Design review of a minibinder against a PIN domain-containing protein from Pseudomonadota

Sequence of the target, the PIN domain-containing protein: MIVVDASAILAAILGETGGDRVFDHLDDALVSSVNVAEVYTYATVNRLPVGAIDAFFTETGINVVAFDHAQAVLTGQLADITRKSGLSLGDRSCLALAKLQAAEVLTADRAWQRFSDALGLTITLLR

Sequence of the starting binder, 65 residues long: SEKLKRLAKLKAKATEQFAIKWKKTKSEDGKRRLFKAFFKAMQAIDDGEEKVKFKLYKEIFGKDA

A model of the two together, with the target as the first chain:
Amino acid sequence: MIVVDASAILAAILGETGGDRVFDHLDDALVSSVNVAEVYTYATVNRLPVGAIDAFFTETGINVVAFDHAQAVLTGQLADITRKSGLSLGDRSCLALAKLQAAEVLTADRAWQRFSDALGLTITLLR
Amino acid sequence: SEKLKRLAKLKAKATEQFAIKWKKTKSEDGKRRLFKAFFKAMQAIDDGEEKVKFKLYKEIFGKDA
Repeated sequence: MIVVDASAILAAILGETGGDRVFDHLDDALVSSVNVAEVYTYATVNRLPVGAIDAFFTETGINVVAFDHAQAVLTGQLADITRKSGLSLGDRSCLALAKLQAAEVLTADRAWQRFSDALGLTITLLR
Repeated sequence: SEKLKRLAKLKAKATEQFAIKWKKTKSEDGKRRLFKAFFKAMQAIDDGEEKVKFKLYKEIFGKDA
């Protein structure tokens, strides 16, 4: 089981280096609905074809996990650990989901790796 | 406009064909390549829509000066 963040999803959608690893995990990948919102935000701002984004989520079957209260509490608690590193609400939502699911994380964001030990998570870079 | 209707139909058809081909594609690499081609097609259709919408905007709100 693996949790992917917005950067990993965008790498897959845009065909960026390492994005193929997302396609390797389609049957066991989770993504927070907050990170899905970030993907659609990026697509809207950058004029990407939203219909293709829709079809990506529909056809890959990646499990979009609704953001619930337990995730919200942990997302908030992670702010103290991550405050000076500039991790967004969406970044912390991804890490909170991974922590609650005892899942590994797949991301393109190098800044996350230093939190592996503090969070007890395996954080893998796409590239 | 009639051009926008044609582009919308083309987008819907491209999406339908993608879904059909996705279900028939077994390898992960094949799925990745299929999505890449589909993404490019959808971007091209969106670019065409943007050009038509911009032209219509100029025709409706452009001035005689």

The site was a largely helical surface on which the target's hydrophobic I13, F23, A52, A55 and F56 were accompanied by its acidic D20, D24 and E59 and its R47 to P49 loop. The binder faced it with helices 1 and 2. All structures and effects described here were computed, so they are plausible predictions that no measurement has verified. Each mutant was made from the current lead, initially the starting binder, and compared with it.

R32M replaced a helix 2 arginine that lay against target D20 and F23. The predicted hold on the target became much looser. No reliable bound arrangement emerged, so new contacts could not be assigned, but losing a positive charge beside the acidic D20 was a plausible cause.

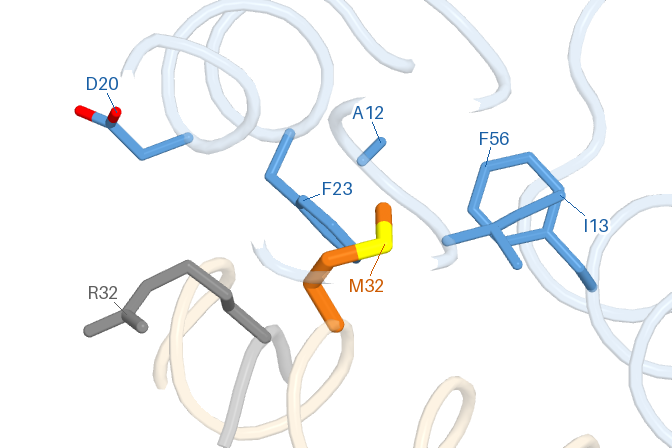
R32M overlaid on the earlier pose, with the old side chain in gray, the new one in orange and target residues, including D20 and F23, in blue. Dashes in these pictures mark polar contacts in a single prediction; the text counts only contacts that most of the models share.

F35N changed a helix 2 phenylalanine that touched target I13, F23, A52 and F56. The computed effect on binding was strongly detrimental. The binder could not be placed with confidence, perhaps because a small polar amide is costly to bury against such a hydrophobic patch.

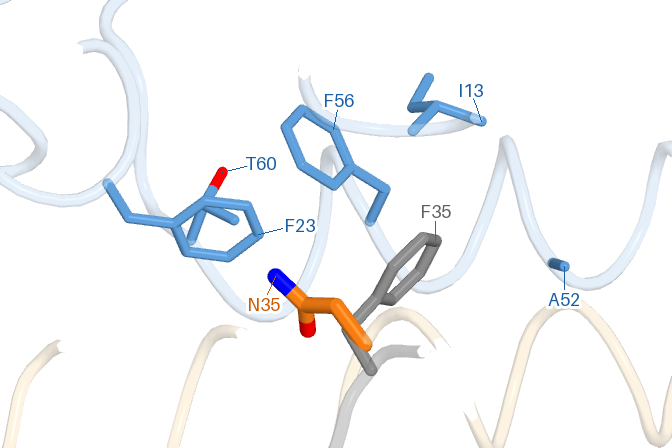
F35N overlaid on the earlier pose, with target I13, F23, A52 and F56.

R32Y put an aromatic ring in place of the arginine beside target D20 and F23. Prediction placed it far below the current lead. Its position on the target was uncertain. Tyrosine, like methionine, is uncharged, which suggested that bulk alone could not stand in for the arginine.

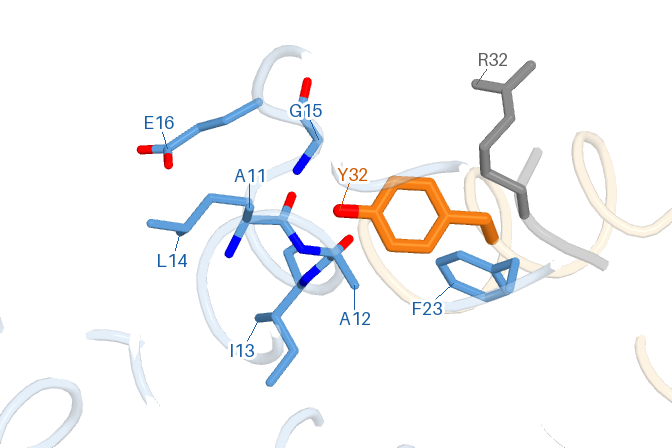
R32Y overlaid on the earlier pose, with target A11 through E16 and F23.

W22H replaced the helix 1 tryptophan that contacted target F23, L26, E59 and T60 and hydrogen-bonded to the E59 backbone. The modelled grip was far weaker. No dependable complex was obtained, and the smaller, more polar histidine probably could not cover the same surface.

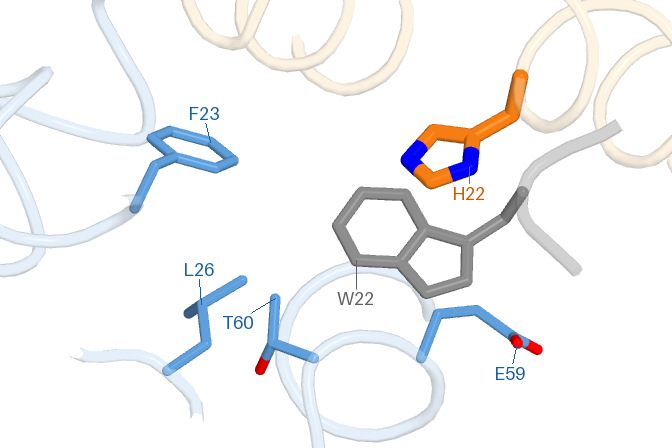
W22H overlaid on the earlier pose, with target F23, L26, E59 and T60.

F18L exchanged the helix 1 ring resting on target A55 and E59 for leucine. Predicted binding suffered greatly. Leucine still reached E59 but not A55. Elsewhere, binder Q43 lost its contact with target P49 and its hydrogen bond to the R47 backbone, and target A52 met binder F39 instead of F35. The shorter side chain may have shifted how the whole binder sat.

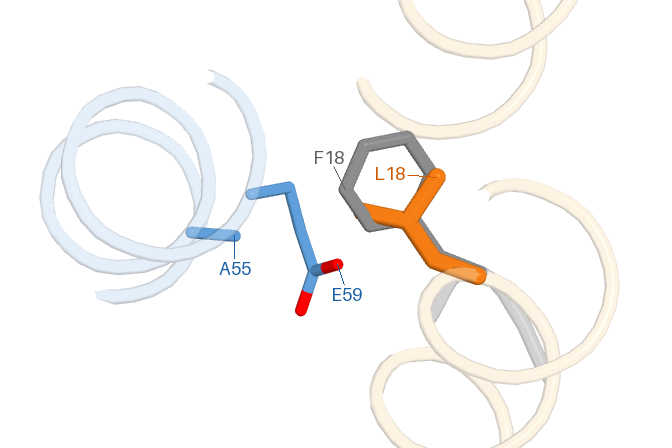
F18L with target A55 and E59.

M42L altered the helix 2 methionine that lay across target P49, G51 and A52. The mutant ranked far beneath the current lead in the calculation. Its contacts could not be established, though branched leucine may fit this shallow surface less readily than flexible methionine.

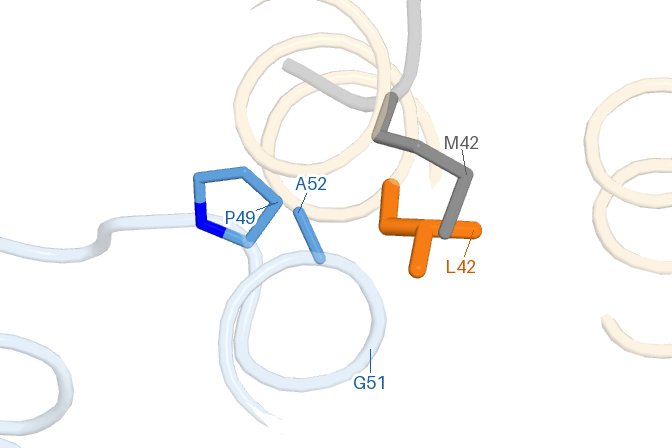
M42L overlaid on the earlier pose, with target P49, G51 and A52.

F35V substituted a small hydrophobic residue for the ring against target I13, F23, A52 and F56. The expected hold was much looser. No trustworthy placement resulted, and valine presumably left too much of the patch uncovered for this version of the binder.

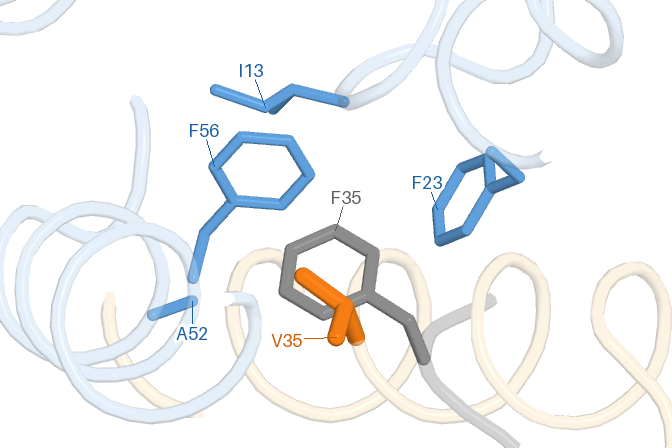
F35V overlaid on the earlier pose, with target I13, F23, A52 and F56.

E28K reversed the charge of a helix 2 glutamate that sat against the likewise negative target D24. The predicted effect on binding was favorable, and this mutant became the current lead. Lysine stayed against D24 and hydrogen-bonded to its backbone. Binder A19 gained contact with target E59, while binder W22, F35 and F39 lost their packing against target E59, A52 and L14, respectively. Relief of charge repulsion, together with the new bond, likely outweighed those losses.

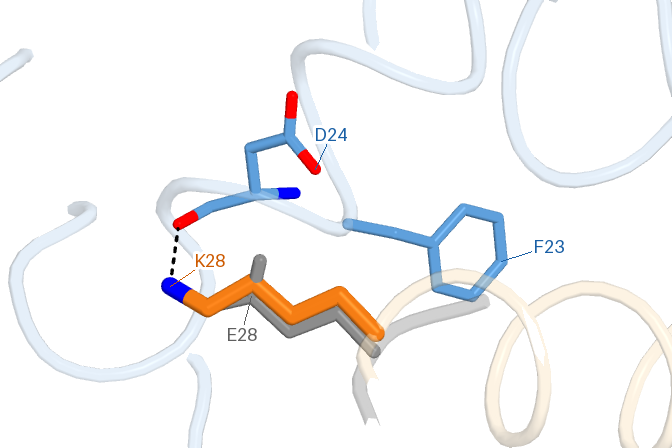
E28K with target F23 and D24.

K13E reversed a charge on helix 1, at a lysine with no persistent target contact. It was computed to be about level with the current lead and was not kept. Glutamate made no lasting contact either, although binder F35 regained target A52. Charge this far from the site seemed to matter little.

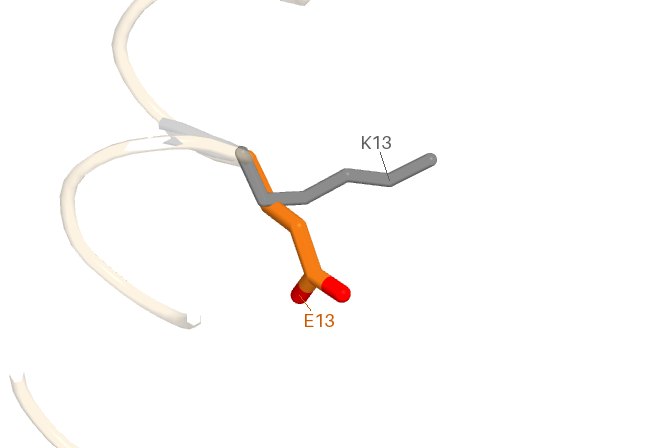
K13E, with no target residue near enough to draw.

F54Y added a hydroxyl to a helix 3 phenylalanine outside the interface. The modelled hold was neither appreciably tighter nor looser, and the current lead stood. Tyrosine also stayed clear of the target, which probably left the hydroxyl nothing to contribute.

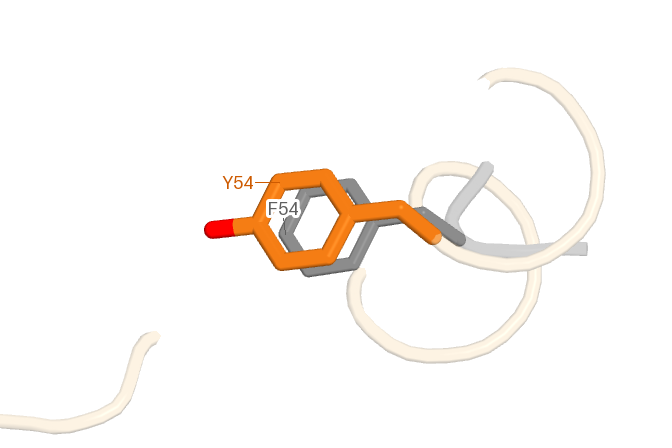
F54Y, with no target residue within drawing range.

K53A shortened a helix 3 lysine that had no steady contact with the target. The effect on computed binding was beneficial, and the replacement joined E28K in the current lead. Alanine did not engage the target, but binder F35 recovered its contact with target A52. K13E had done the same without benefit, so the contacts did not explain the gain.

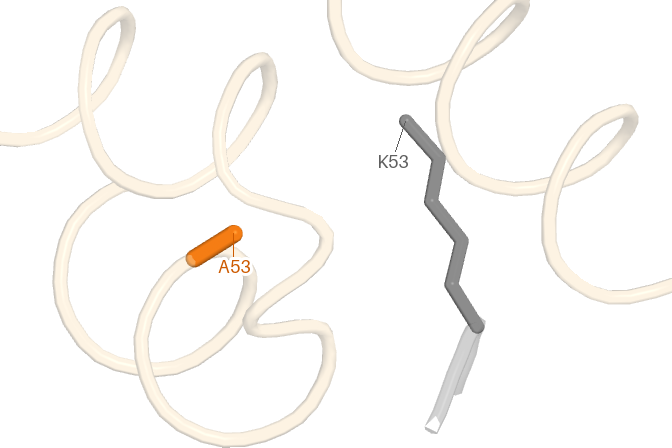
K53A, with the old binder overlaid on the new pose and no target residue close enough to show.

F38R put arginine in place of the helix 2 ring covering target A52 and A55. The prediction put it far behind the current lead. The bound arrangement was too uncertain to interpret, but the alanine methyl groups likely offered nothing to compensate for burying a charge.

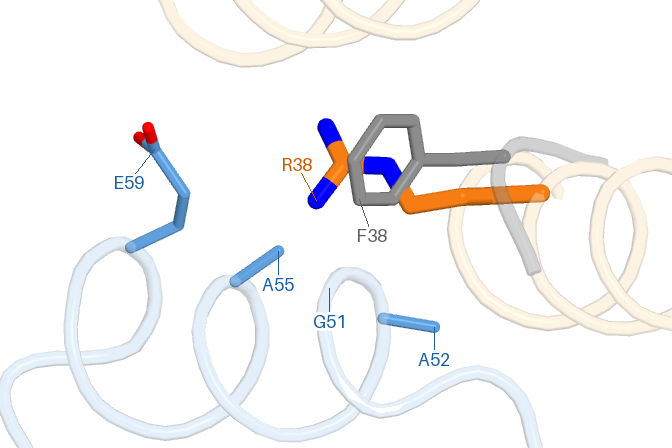
F38R with target G51, A52, A55 and E59.

F39A removed the helix 2 ring that met target I13, L48 and P49. The predicted grip loosened sharply. Alanine only grazed target P49 and A52, and binder D46 lost its contact with P49. A large side chain appeared necessary to fill the space between the target's helix and loop.

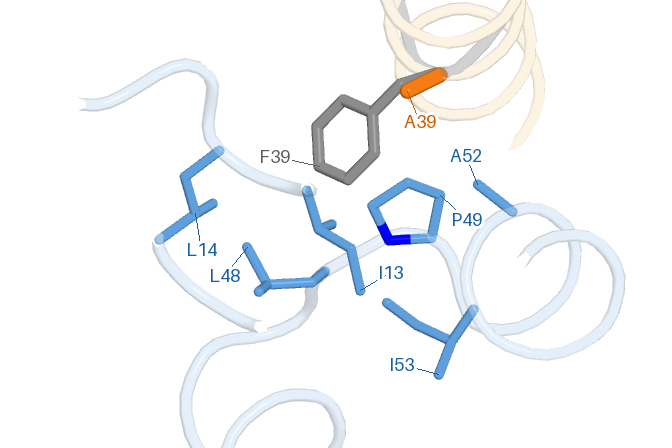
F39A with target I13, L48, P49 and A52.

R32K exchanged the arginine against target D20 and F23 for another positive residue. The modelled effect on binding was essentially neutral, and arginine was retained. Lysine preserved both contacts and added a salt bridge to target D24. Set beside methionine and tyrosine, which were tried in the starting binder, this suggested that charge mattered more than arginine's particular shape.

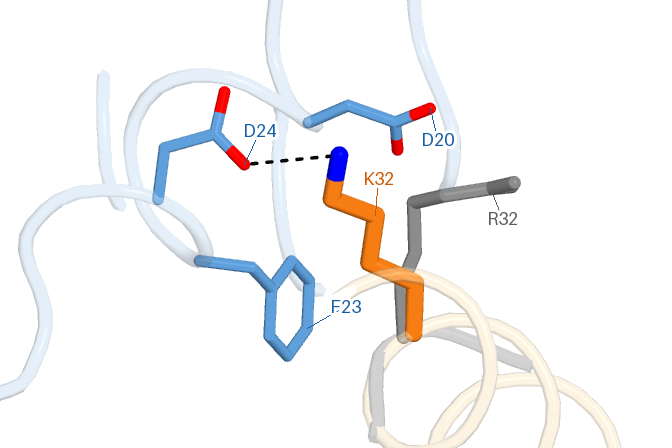
R32K with target D20, F23 and D24.

F35V was made again, now alongside E28K and K53A, where the ring touched target I13, F23, A52 and F56. It came out roughly even with the current lead in the prediction and was not adopted. Valine reached only F23 and F56, while binder W22 gained packing against target E59 and binder F39 against target A52. The improved binder could apparently absorb a loss that the starting one could not, though neither earlier replacement could be credited alone.

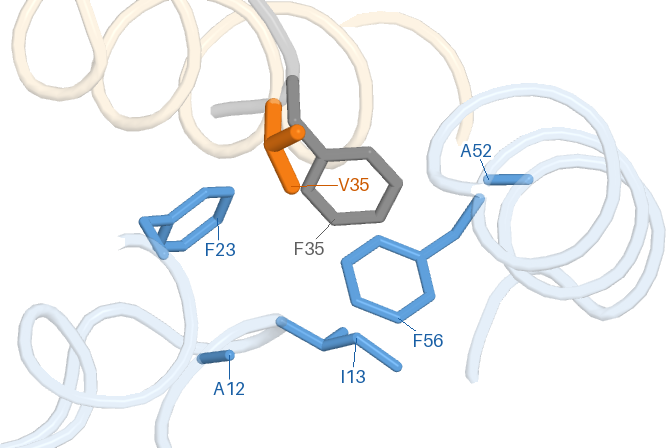
F35V with target A12, I13, F23, A52 and F56.

W22H was also repeated in this background, where tryptophan touched target F23, L26 and T60 and bonded to the E59 backbone. The computed hold was looser, so tryptophan stayed. Histidine kept the hydrogen bond and the T60 contact but lost F23 and L26. The penalty was smaller than before, yet both results pointed to the value of the larger ring's hydrophobic reach.

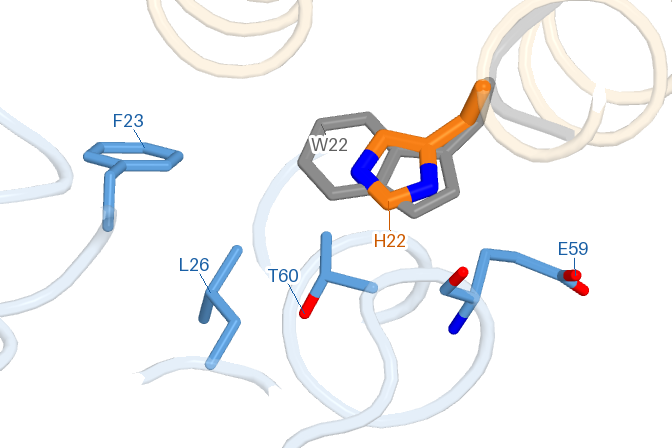
W22H with target F23, L26, E59 and T60.

K36L replaced a helix 2 lysine that only brushed target G15. The effect on predicted binding was favorable, and the replacement was carried forward. Leucine settled against G15, and binder F39 regained target L14. A nonpolar side chain probably suited this uncharged part of the surface better than lysine did.

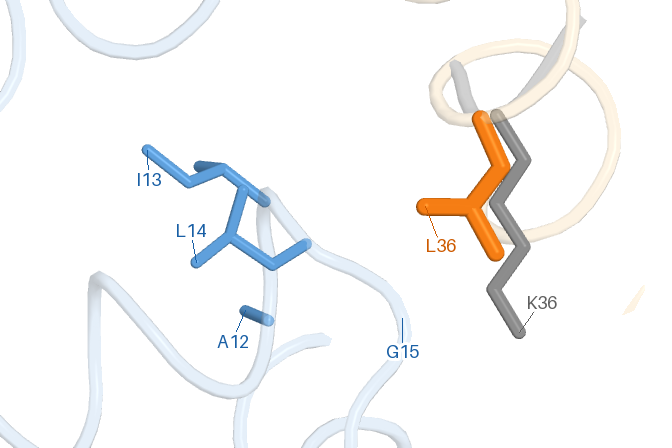
K36L with target A12, I13, L14 and G15.

The best design overall combined E28K, K36L and K53A. It ranked far above the starting binder in predicted binding, and its interface was modelled with confidence.

Sequence of the final binder: SEKLKRLAKLKAKATEQFAIKWKKTKSKDGKRRLFLAFFKAMQAIDDGEEKVAFKLYKEIFGKDA

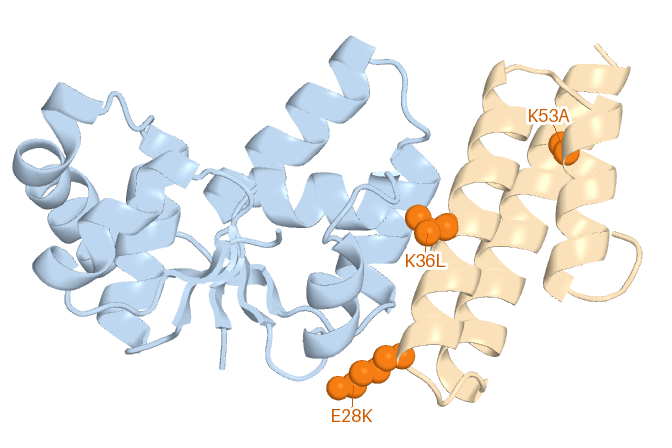
The whole final complex, with the target in pale blue, the binder in pale orange and the side chains that differ from the start as orange spheres.

Taken together, the predictions favored a broad hydrophobic face across the binder's first two helices. On helix 1, that meant F18 over target A55 and E59, and W22 reaching target F23 and L26 while bonding to the E59 backbone. On helix 2, it meant F38 over target A52 and A55, F39 against target L14, L48 and P49, a flexible M42 across target P49, G51 and A52, and a nonpolar L36 at target G15. Phenylalanine was the safest choice at binder position 35, where valine was tolerated only in an improved background. Binder Q43 and D46 contacted the target's R47 to P49 loop but were never varied.

Near target D20 and D24, the predictions favored positive charge, with lysine at binder position 28 and arginine or lysine at 32. Away from the interface they preferred alanine to lysine at binder position 53, for no evident reason. They argued against an acidic residue facing target D24, an uncharged one at binder position 32, polar or charged side chains at 35 and 38, leucine at 42, and smaller side chains at 18, 22 and 39.